# Side-chain substitutions in a minibinder against a Dabb family protein

The target is a Dabb family protein from Propionibacteriales, possibly a single domain of it.

Target sequence: MTAPHQAQPPLQHIVLLKFPQALTATDDAEMRAMVAGWPDAIGSMDELHFGGDLTGERTRGYQYLMFTVFADADTLASYVAHPAHQEFVAWLDARGCERLAFDYYLDESTRFA

The site combines a largely helical stretch, target L76 to D93, with strand residues including H13, V15 and R99. It mixes hydrophobic side chains with polar groups such as H85 and Q86.

Starting 82-residue minibinder: DFLAELRALRTLPLSPEEKRERHESLARRAEADPALRSPRVLYYVYANGGYLYELDPASLSPAERERGREYARAALRYPDYV

The predicted pose of the binder on its target:
Amino acid sequence: MTAPHQAQPPLQHIVLLKFPQALTATDDAEMRAMVAGWPDAIGSMDELHFGGDLTGERTRGYQYLMFTVFADADTLASYVAHPAHQEFVAWLDARGCERLAFDYYLDESTRFA
Amino acid sequence: DFLAELRALRTLPLSPEEKRERHESLARRAEADPALRSPRVLYYVYANGGYLYELDPASLSPAERERGREYARAALRYPDYV
């Protein structure tokens, strides 16, 4: 048996966002600007990608996807607690945004390339 | 407004210890009062708690570090975070 206390594999955290109506260009730009500031303000993410759906037809109304990777659960928890993240959540809530989240570890069972 | 009070703790001219003490009082209020005890309010209570316990981490006891982790874990139980 290998050592049971080896570091956790990285944690993938994906969240899709669904607004009741498509965001205006101004709101879209503001949202993207908030997220663009996270690498400097939070600094805990191994990966951060955020983008809009290209087709509009296959997402059941979800318009955006945020893809993040964290080194472990503690760095995810610090990110969730960070004021920049809290501000973003409040911004989404003010606009009635629904979330759909999906998490798994990035290890040999999930990484095929 | 309760959420405004909670947010203000981050920037008030208080020591980290004073901020945590005030936060504990707010958390007890939110958990006890049905008018405040909604998933949205509790998410922010727990997320803000996790943050406040990361201020000046060198000064924290082991129990205080665990309290901060408990807050951060509690926030993860709500669908609000992204």

The binder approaches through helices 1, 3 and 4 and its C-terminal loop. Each variant is compared with the reference, the best design up to that point. All structures and changes in binding come from computation, not experiment. Substitutions are always in the binder.

## 1. N48→Q + Y81→W

N48 in helix 3 grazes target Q86, and Y81 in the terminal loop rests against target H13 and V80. Enlarging both is predicted to strengthen binding, and the variant becomes the reference. Q48 hydrogen-bonds to target Q86, while W81 also reaches target L76 and Y79. Either the longer amide or the broader ring could be responsible.

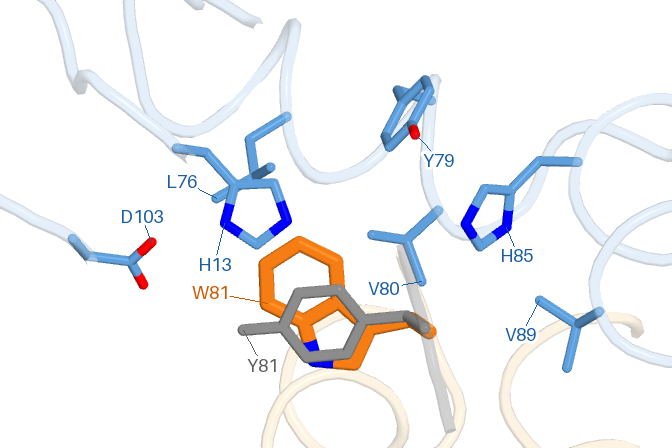
Y81→W near target H13, L76, Y79 and V80, with the old side chain gray, the new one orange and target residues blue. Here and below, any dashes link polar atoms that lie close in one sampled model; the description keeps to bonds found in a majority of the models.

## 2. Y51→F

Y51 in helix 3 lies against target A81 and P83. Removing its hydroxyl gives a predicted loss. F51 keeps the same partners, so the contacts do not explain the difference.

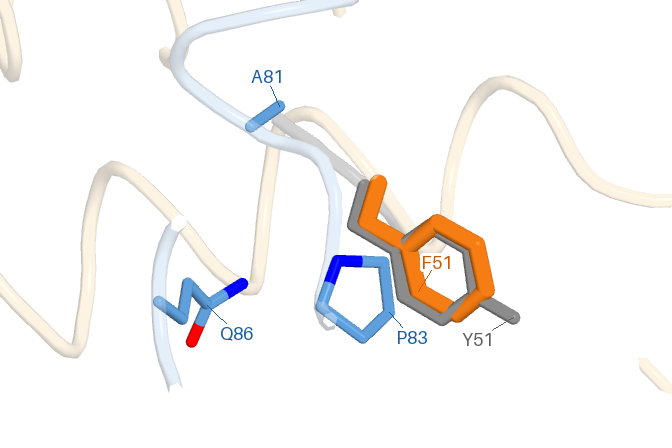
Y51→F beside target A81, P83 and Q86.

## 3. R10→W + E54→H + P79→Q

R10 in helix 1 touches target P83, hydrogen-bonds to target Q86 and forms a salt bridge with target E87. E54 in helix 3 hydrogen-bonds to target S78, and loop residue P79 brushes target R99. The combination is predicted to be severely damaging. No reliable bound structure emerges; disrupted polar contacts may contribute, but no substitution can be singled out.

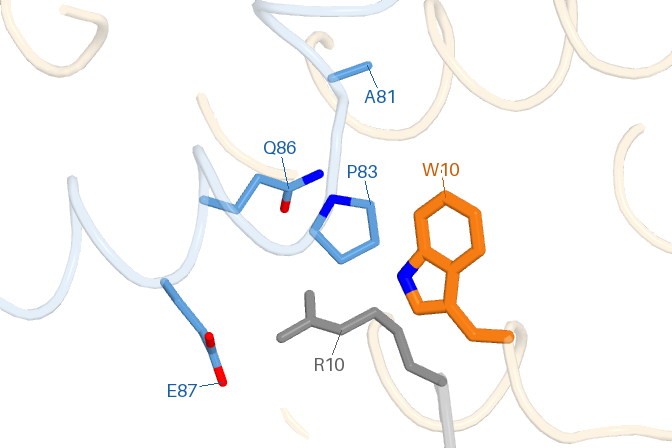
R10→W near target P83, Q86 and E87.

## 4. R10→L + Q48→N

Binder R10 and Q48 both hydrogen-bond to target Q86. Replacing them brings a large predicted loss, and the binder cannot be placed with confidence. Leucine has no polar group and asparagine has a shorter reach, so the hold on this glutamine may loosen from both sides.

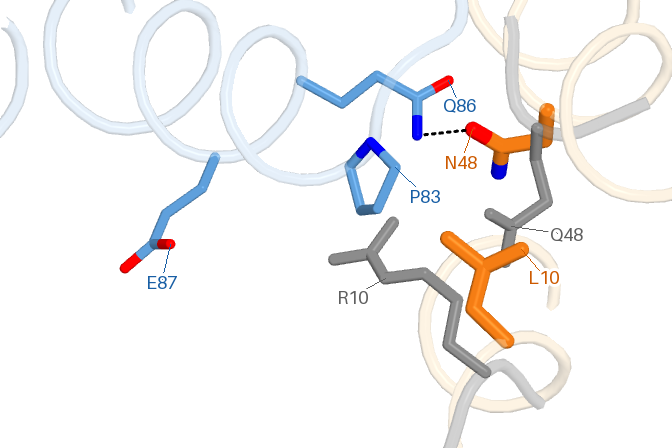
R10→L + Q48→N with target P83, Q86 and E87.

## 5. R40→K + A47→F + V82→L

In helix 3, R40 pairs with target D93 and A47 sits against target Q86. Terminal V82 contacts target V15, F88 and R99, while its backbone hydrogen-bonds to target H13, Y79 and H85. These substitutions are predicted to weaken binding greatly. The complex is uncertain, although crowding at position 47 or 82 is a plausible cause.

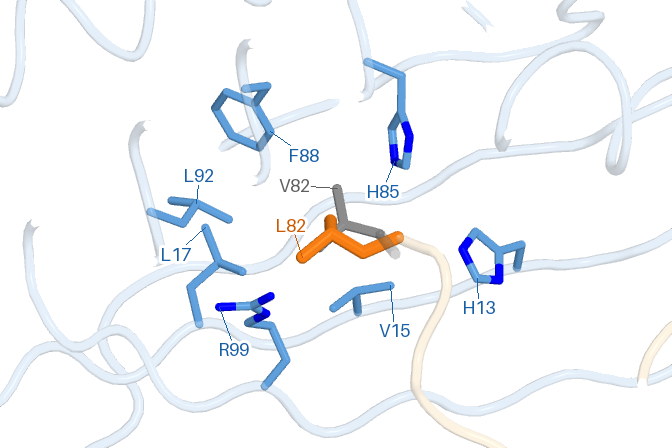
V82→L among target H13, V15, F88 and R99.

## 6. A63→E + W81→Y

A63 in helix 4 has no stable target contact, whereas W81 touches target H13, L76, Y79 and V80. The pair is predicted to be harmful. E63 stays off the interface, and Y81 retains only target H13 and V80. The smaller ring may cost packing here, though the added charge could also matter.

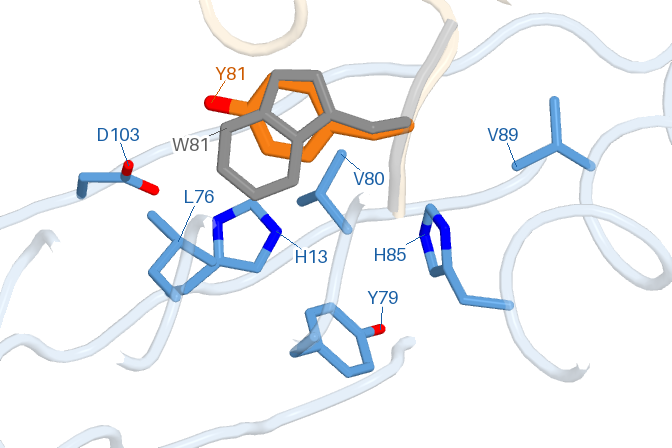
W81→Y near target H13, L76, Y79 and V80.

## 7. P79→Y

Binder P79 makes only glancing contact with target R99. Tyrosine is predicted to diminish binding. Its ring reaches target H85 and V89, but the binder shifts, breaking the R10 salt bridge to target E87 and the Q48 hydrogen bond to target Q86. The new packing apparently fails to repay that rearrangement.

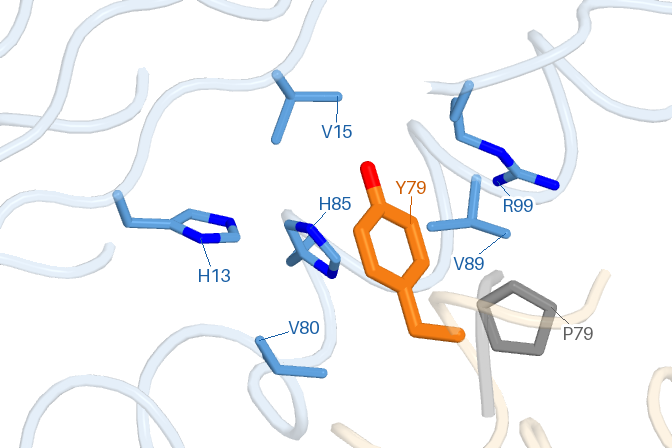
P79→Y with target H85, V89 and R99.

## 8. A47→W + D80→E

A47 abuts target Q86. Loop residue D80 lies near the like-charged target D93 and hydrogen-bonds through its backbone to target R99. A large predicted loss follows, with no dependable binding mode. Tryptophan probably overfills the space that alanine occupies, and glutamate keeps the negative charge.

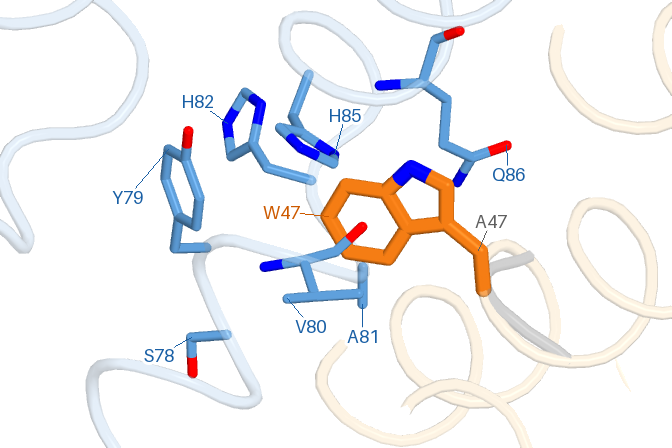
A47→W laid onto the reference pose, near target V80, A81, H85 and Q86.

## 9. R10→I

R10 spans target P83, Q86 and E87. Isoleucine is predicted to weaken binding. I10 merely skims target P83, and the hydrogen bond and salt bridge disappear, suggesting that this position benefits from length and a polar tip.

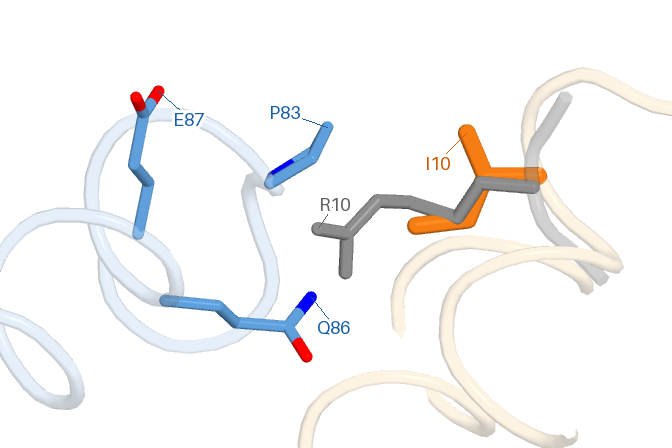
R10→I beside target P83, Q86 and E87.

## 10. A72→R

A72 in helix 4 touches target A77. Arginine yields a predicted gain and is carried into the new reference. R72 extends to target A81 as well, while binder V82 picks up target L92. No salt bridge appears, so the benefit may come from packing along the longer side chain.

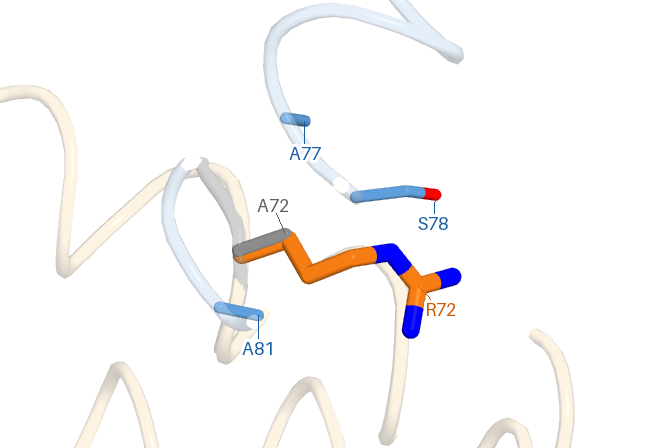
A72→R with target A77, S78 and A81.

## 11. R10→Y + T11→R + W81→Y

R10 engages target P83, Q86 and E87, its neighbor T11 has no lasting target contact, and W81 now touches target H13, L76 and V80. The variant is predicted to diminish binding. Y10 keeps the hydrogen bond to target Q86 but lacks the salt bridge, R11 finds no partner, and Y81 gives up target L76. Their separate effects are unresolved.

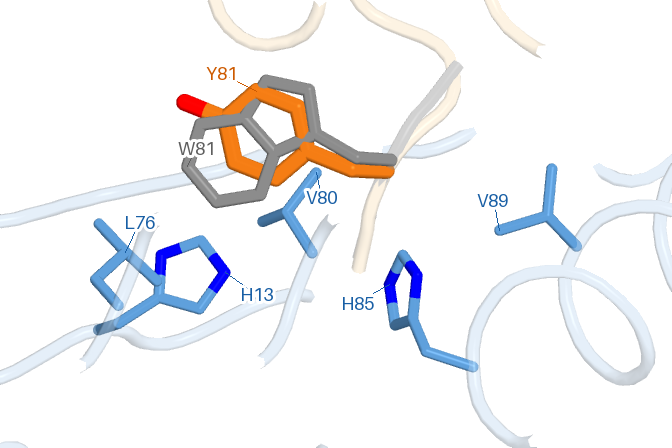
W81→Y beside target H13, L76 and V80.

## 12. Q48→P

In the current reference, Q48 only grazes target Q86. Proline is predicted to be highly damaging, leaving no trustworthy pose. Because proline lacks the backbone hydrogen that helical bonding needs, it probably distorts helix 3, which carries much of the interface.

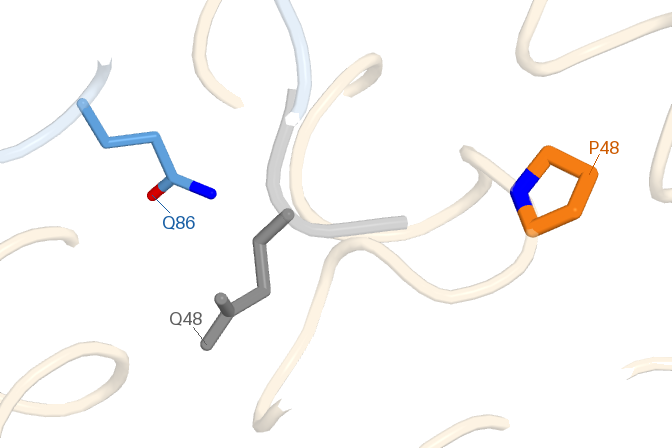
Q48→P laid onto the reference pose, beside target Q86.

## 13. Y43→L + W81→Y + V82→S

Y43 in helix 3 and W81 both lean on target V80, and V82 nestles among target V15, F88, L92 and R99. Shrinking them together produces a large predicted loss. The binder's placement becomes unclear, perhaps because so much hydrophobic surface is removed at once.

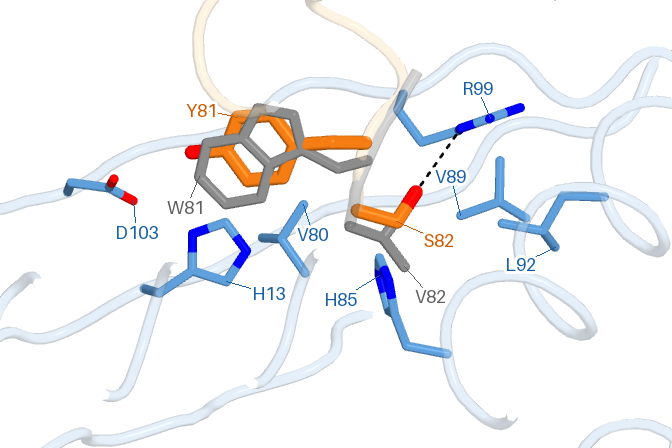
W81→Y + V82→S near target H13, V80, L92 and R99.

## 14. A47→I + V82→S

A47 fits against target Q86, and V82 occupies the largely hydrophobic patch around target V15 and F88. This pair is predicted to be very harmful, and no convincing complex results. Branched isoleucine may crowd the interface, polar serine may suit the patch poorly, or both.

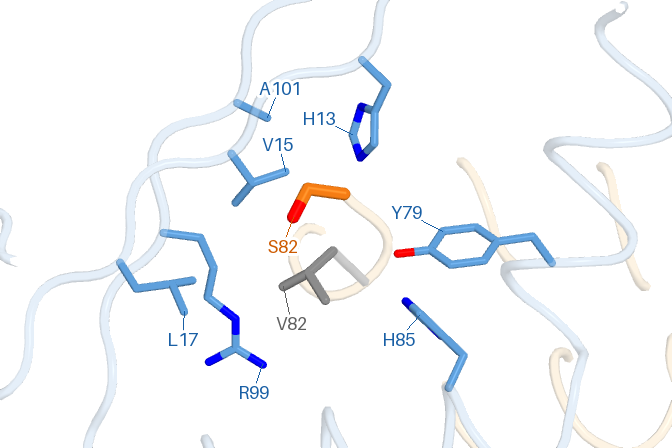
V82→S laid onto the reference pose, near target H13, V15, H85 and R99.

## 15. V82→I

The V82 side chain meets target V15, F88, L92 and R99. Adding a carbon is predicted to weaken binding. I82 preserves these contacts and the backbone hydrogen bonds, and even reaches target M66. The contacts do not account for the loss, although a tight fit could.

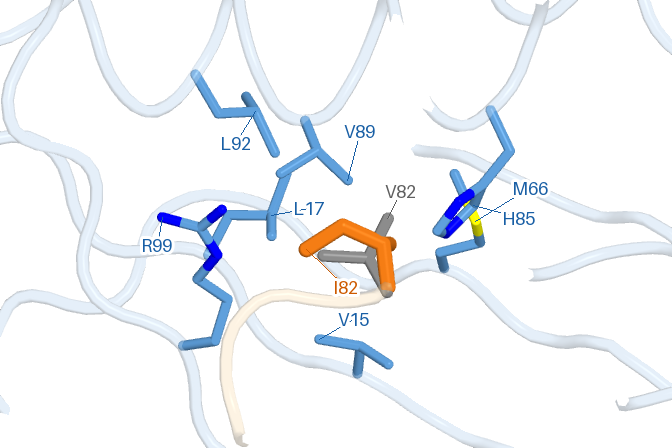
V82→I among target V15, M66, L92 and R99.

## 16. Y51→F + E54→D

Y51 rests on target A81 and P83, while E54 both touches and hydrogen-bonds to target S78. The result is a predicted loss. F51 keeps its partners, and the shorter D54 keeps the hydrogen bond without the packing. Given variant 2, Y51→F alone might explain the outcome.

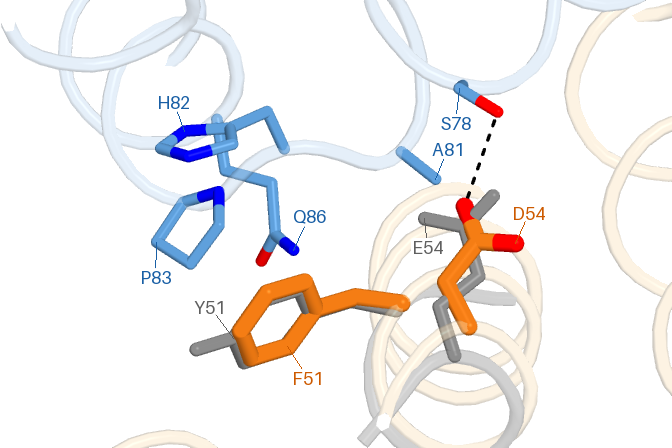
Y51→F + E54→D with target S78, A81 and P83.

## 17. R10→Y + Q48→A + R72→L

R10 contacts target P83, Q86 and E87, Q48 brushes target Q86, and R72 covers target A77 and A81. The set is predicted to be tolerated, with binding about unchanged, and the reference stays. Y10 retains target P83 and Q86, A48 remains marginal, and L72 keeps only target A77. Binder Y43 gains a hydrogen bond to the target V80 backbone as Y44 loses its bond to target D93, so gains and losses may cancel.

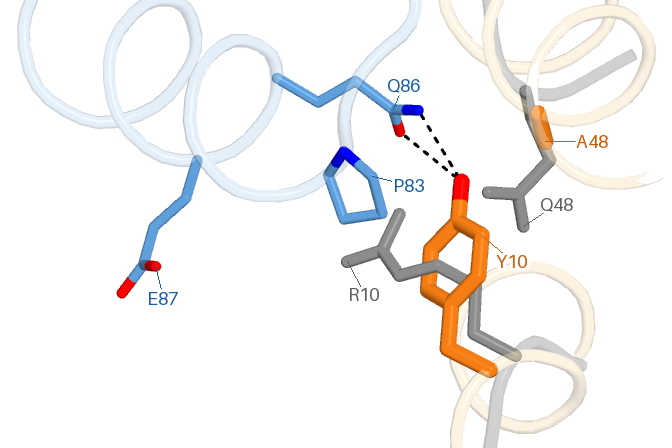
R10→Y + Q48→A near target P83, Q86 and E87.

## 18. R10→Y + L42→R + W81→Y

R10 meets target P83, Q86 and E87, L42 in helix 3 has no consistent target contact, and W81 touches target H13, L76 and V80. Together the substitutions are predicted to boost binding, and all enter the reference. Y10 keeps target P83 and Q86, Y81 keeps target H13 and V80, and R42 stays off the interface. Binder Y43 bonds to the target V80 backbone, and A47 reaches target A81.

Variant 11 differs only in placing the new arginine at 11 rather than 42, which hints at an indirect effect of that placement. Similar helix 3 contacts appear in variant 17, so these alone do not explain the gain.

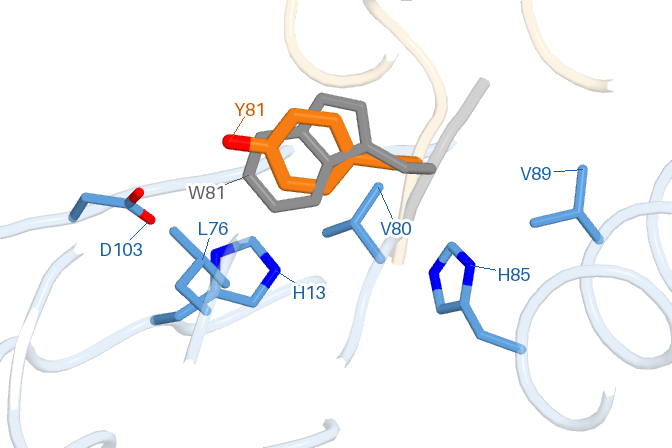
W81→Y with target H13, L76 and V80.

## 19. Y44→W + Y51→F

Y44 in helix 3 lies on target Q86 and hydrogen-bonds to the target A90 backbone, while Y51 now touches target H82 and P83. The pair is predicted to be damaging. W44 covers target Q86, V89 and A90 without that bond, and F51 contacts target A81 and P83. Binder Y10 and Y43 also lose their previous hydrogen bonds, though Y43 finds target Q86. Added bulk seems a poor trade for the hydroxyls.

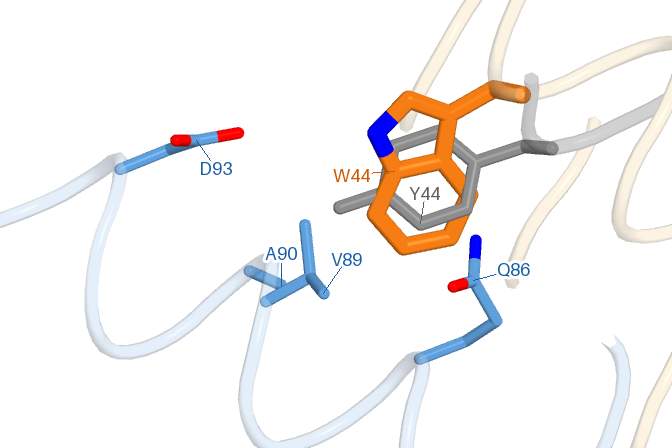
Y44→W near target Q86, V89, A90 and D93.

## The resulting design

Variant 18 is the best overall, with a large predicted gain over the start. It carries R10→Y + L42→R + N48→Q + A72→R, with position 81 back at tyrosine.

Final sequence: DFLAELRALYTLPLSPEEKRERHESLARRAEADPALRSPRVRYYVYAQGGYLYELDPASLSPAERERGREYRRAALRYPDYV

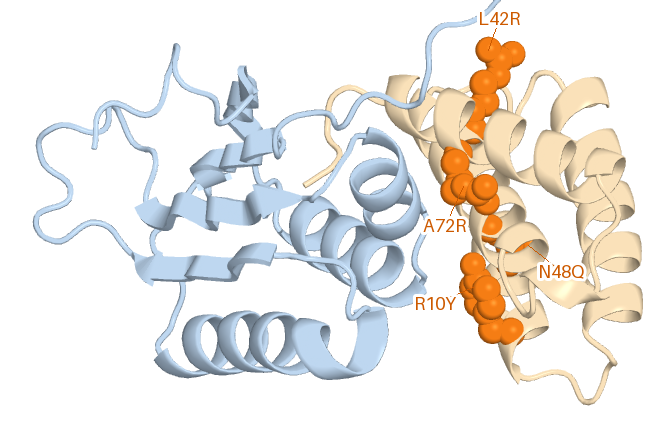
The final complex, with the target pale blue, the binder pale orange and side chains that differ from the start as orange spheres.

## What the target wants from a binder

The predictions favor an intact helix 3 bearing tyrosines at 43, 44 and 51, whose rings pack along the target's helical stretch, with Y43 and Y44 adding hydrogen bonds. Binder R40 pairs with target D93, and E54 bonds to target S78. Position 47 appears to need a small side chain, although larger ones are tested only in combination.

At the C-terminus, the predictions favor valine at 82, with its side chain against target V15, M66 and F88 and its backbone bonded to target H13, Y79 and H85. Position 81 suits an aromatic ring against target H13 and V80, either tyrosine or tryptophan depending on context. Position 10 suits a long side chain that can hydrogen-bond to target Q86, and arginine at 72 extends the packing to target A81.

The predictions argue against proline at 48, phenylalanine at 51, tyrosine at 79, aliphatic residues at 10 and even conservative replacement of V82.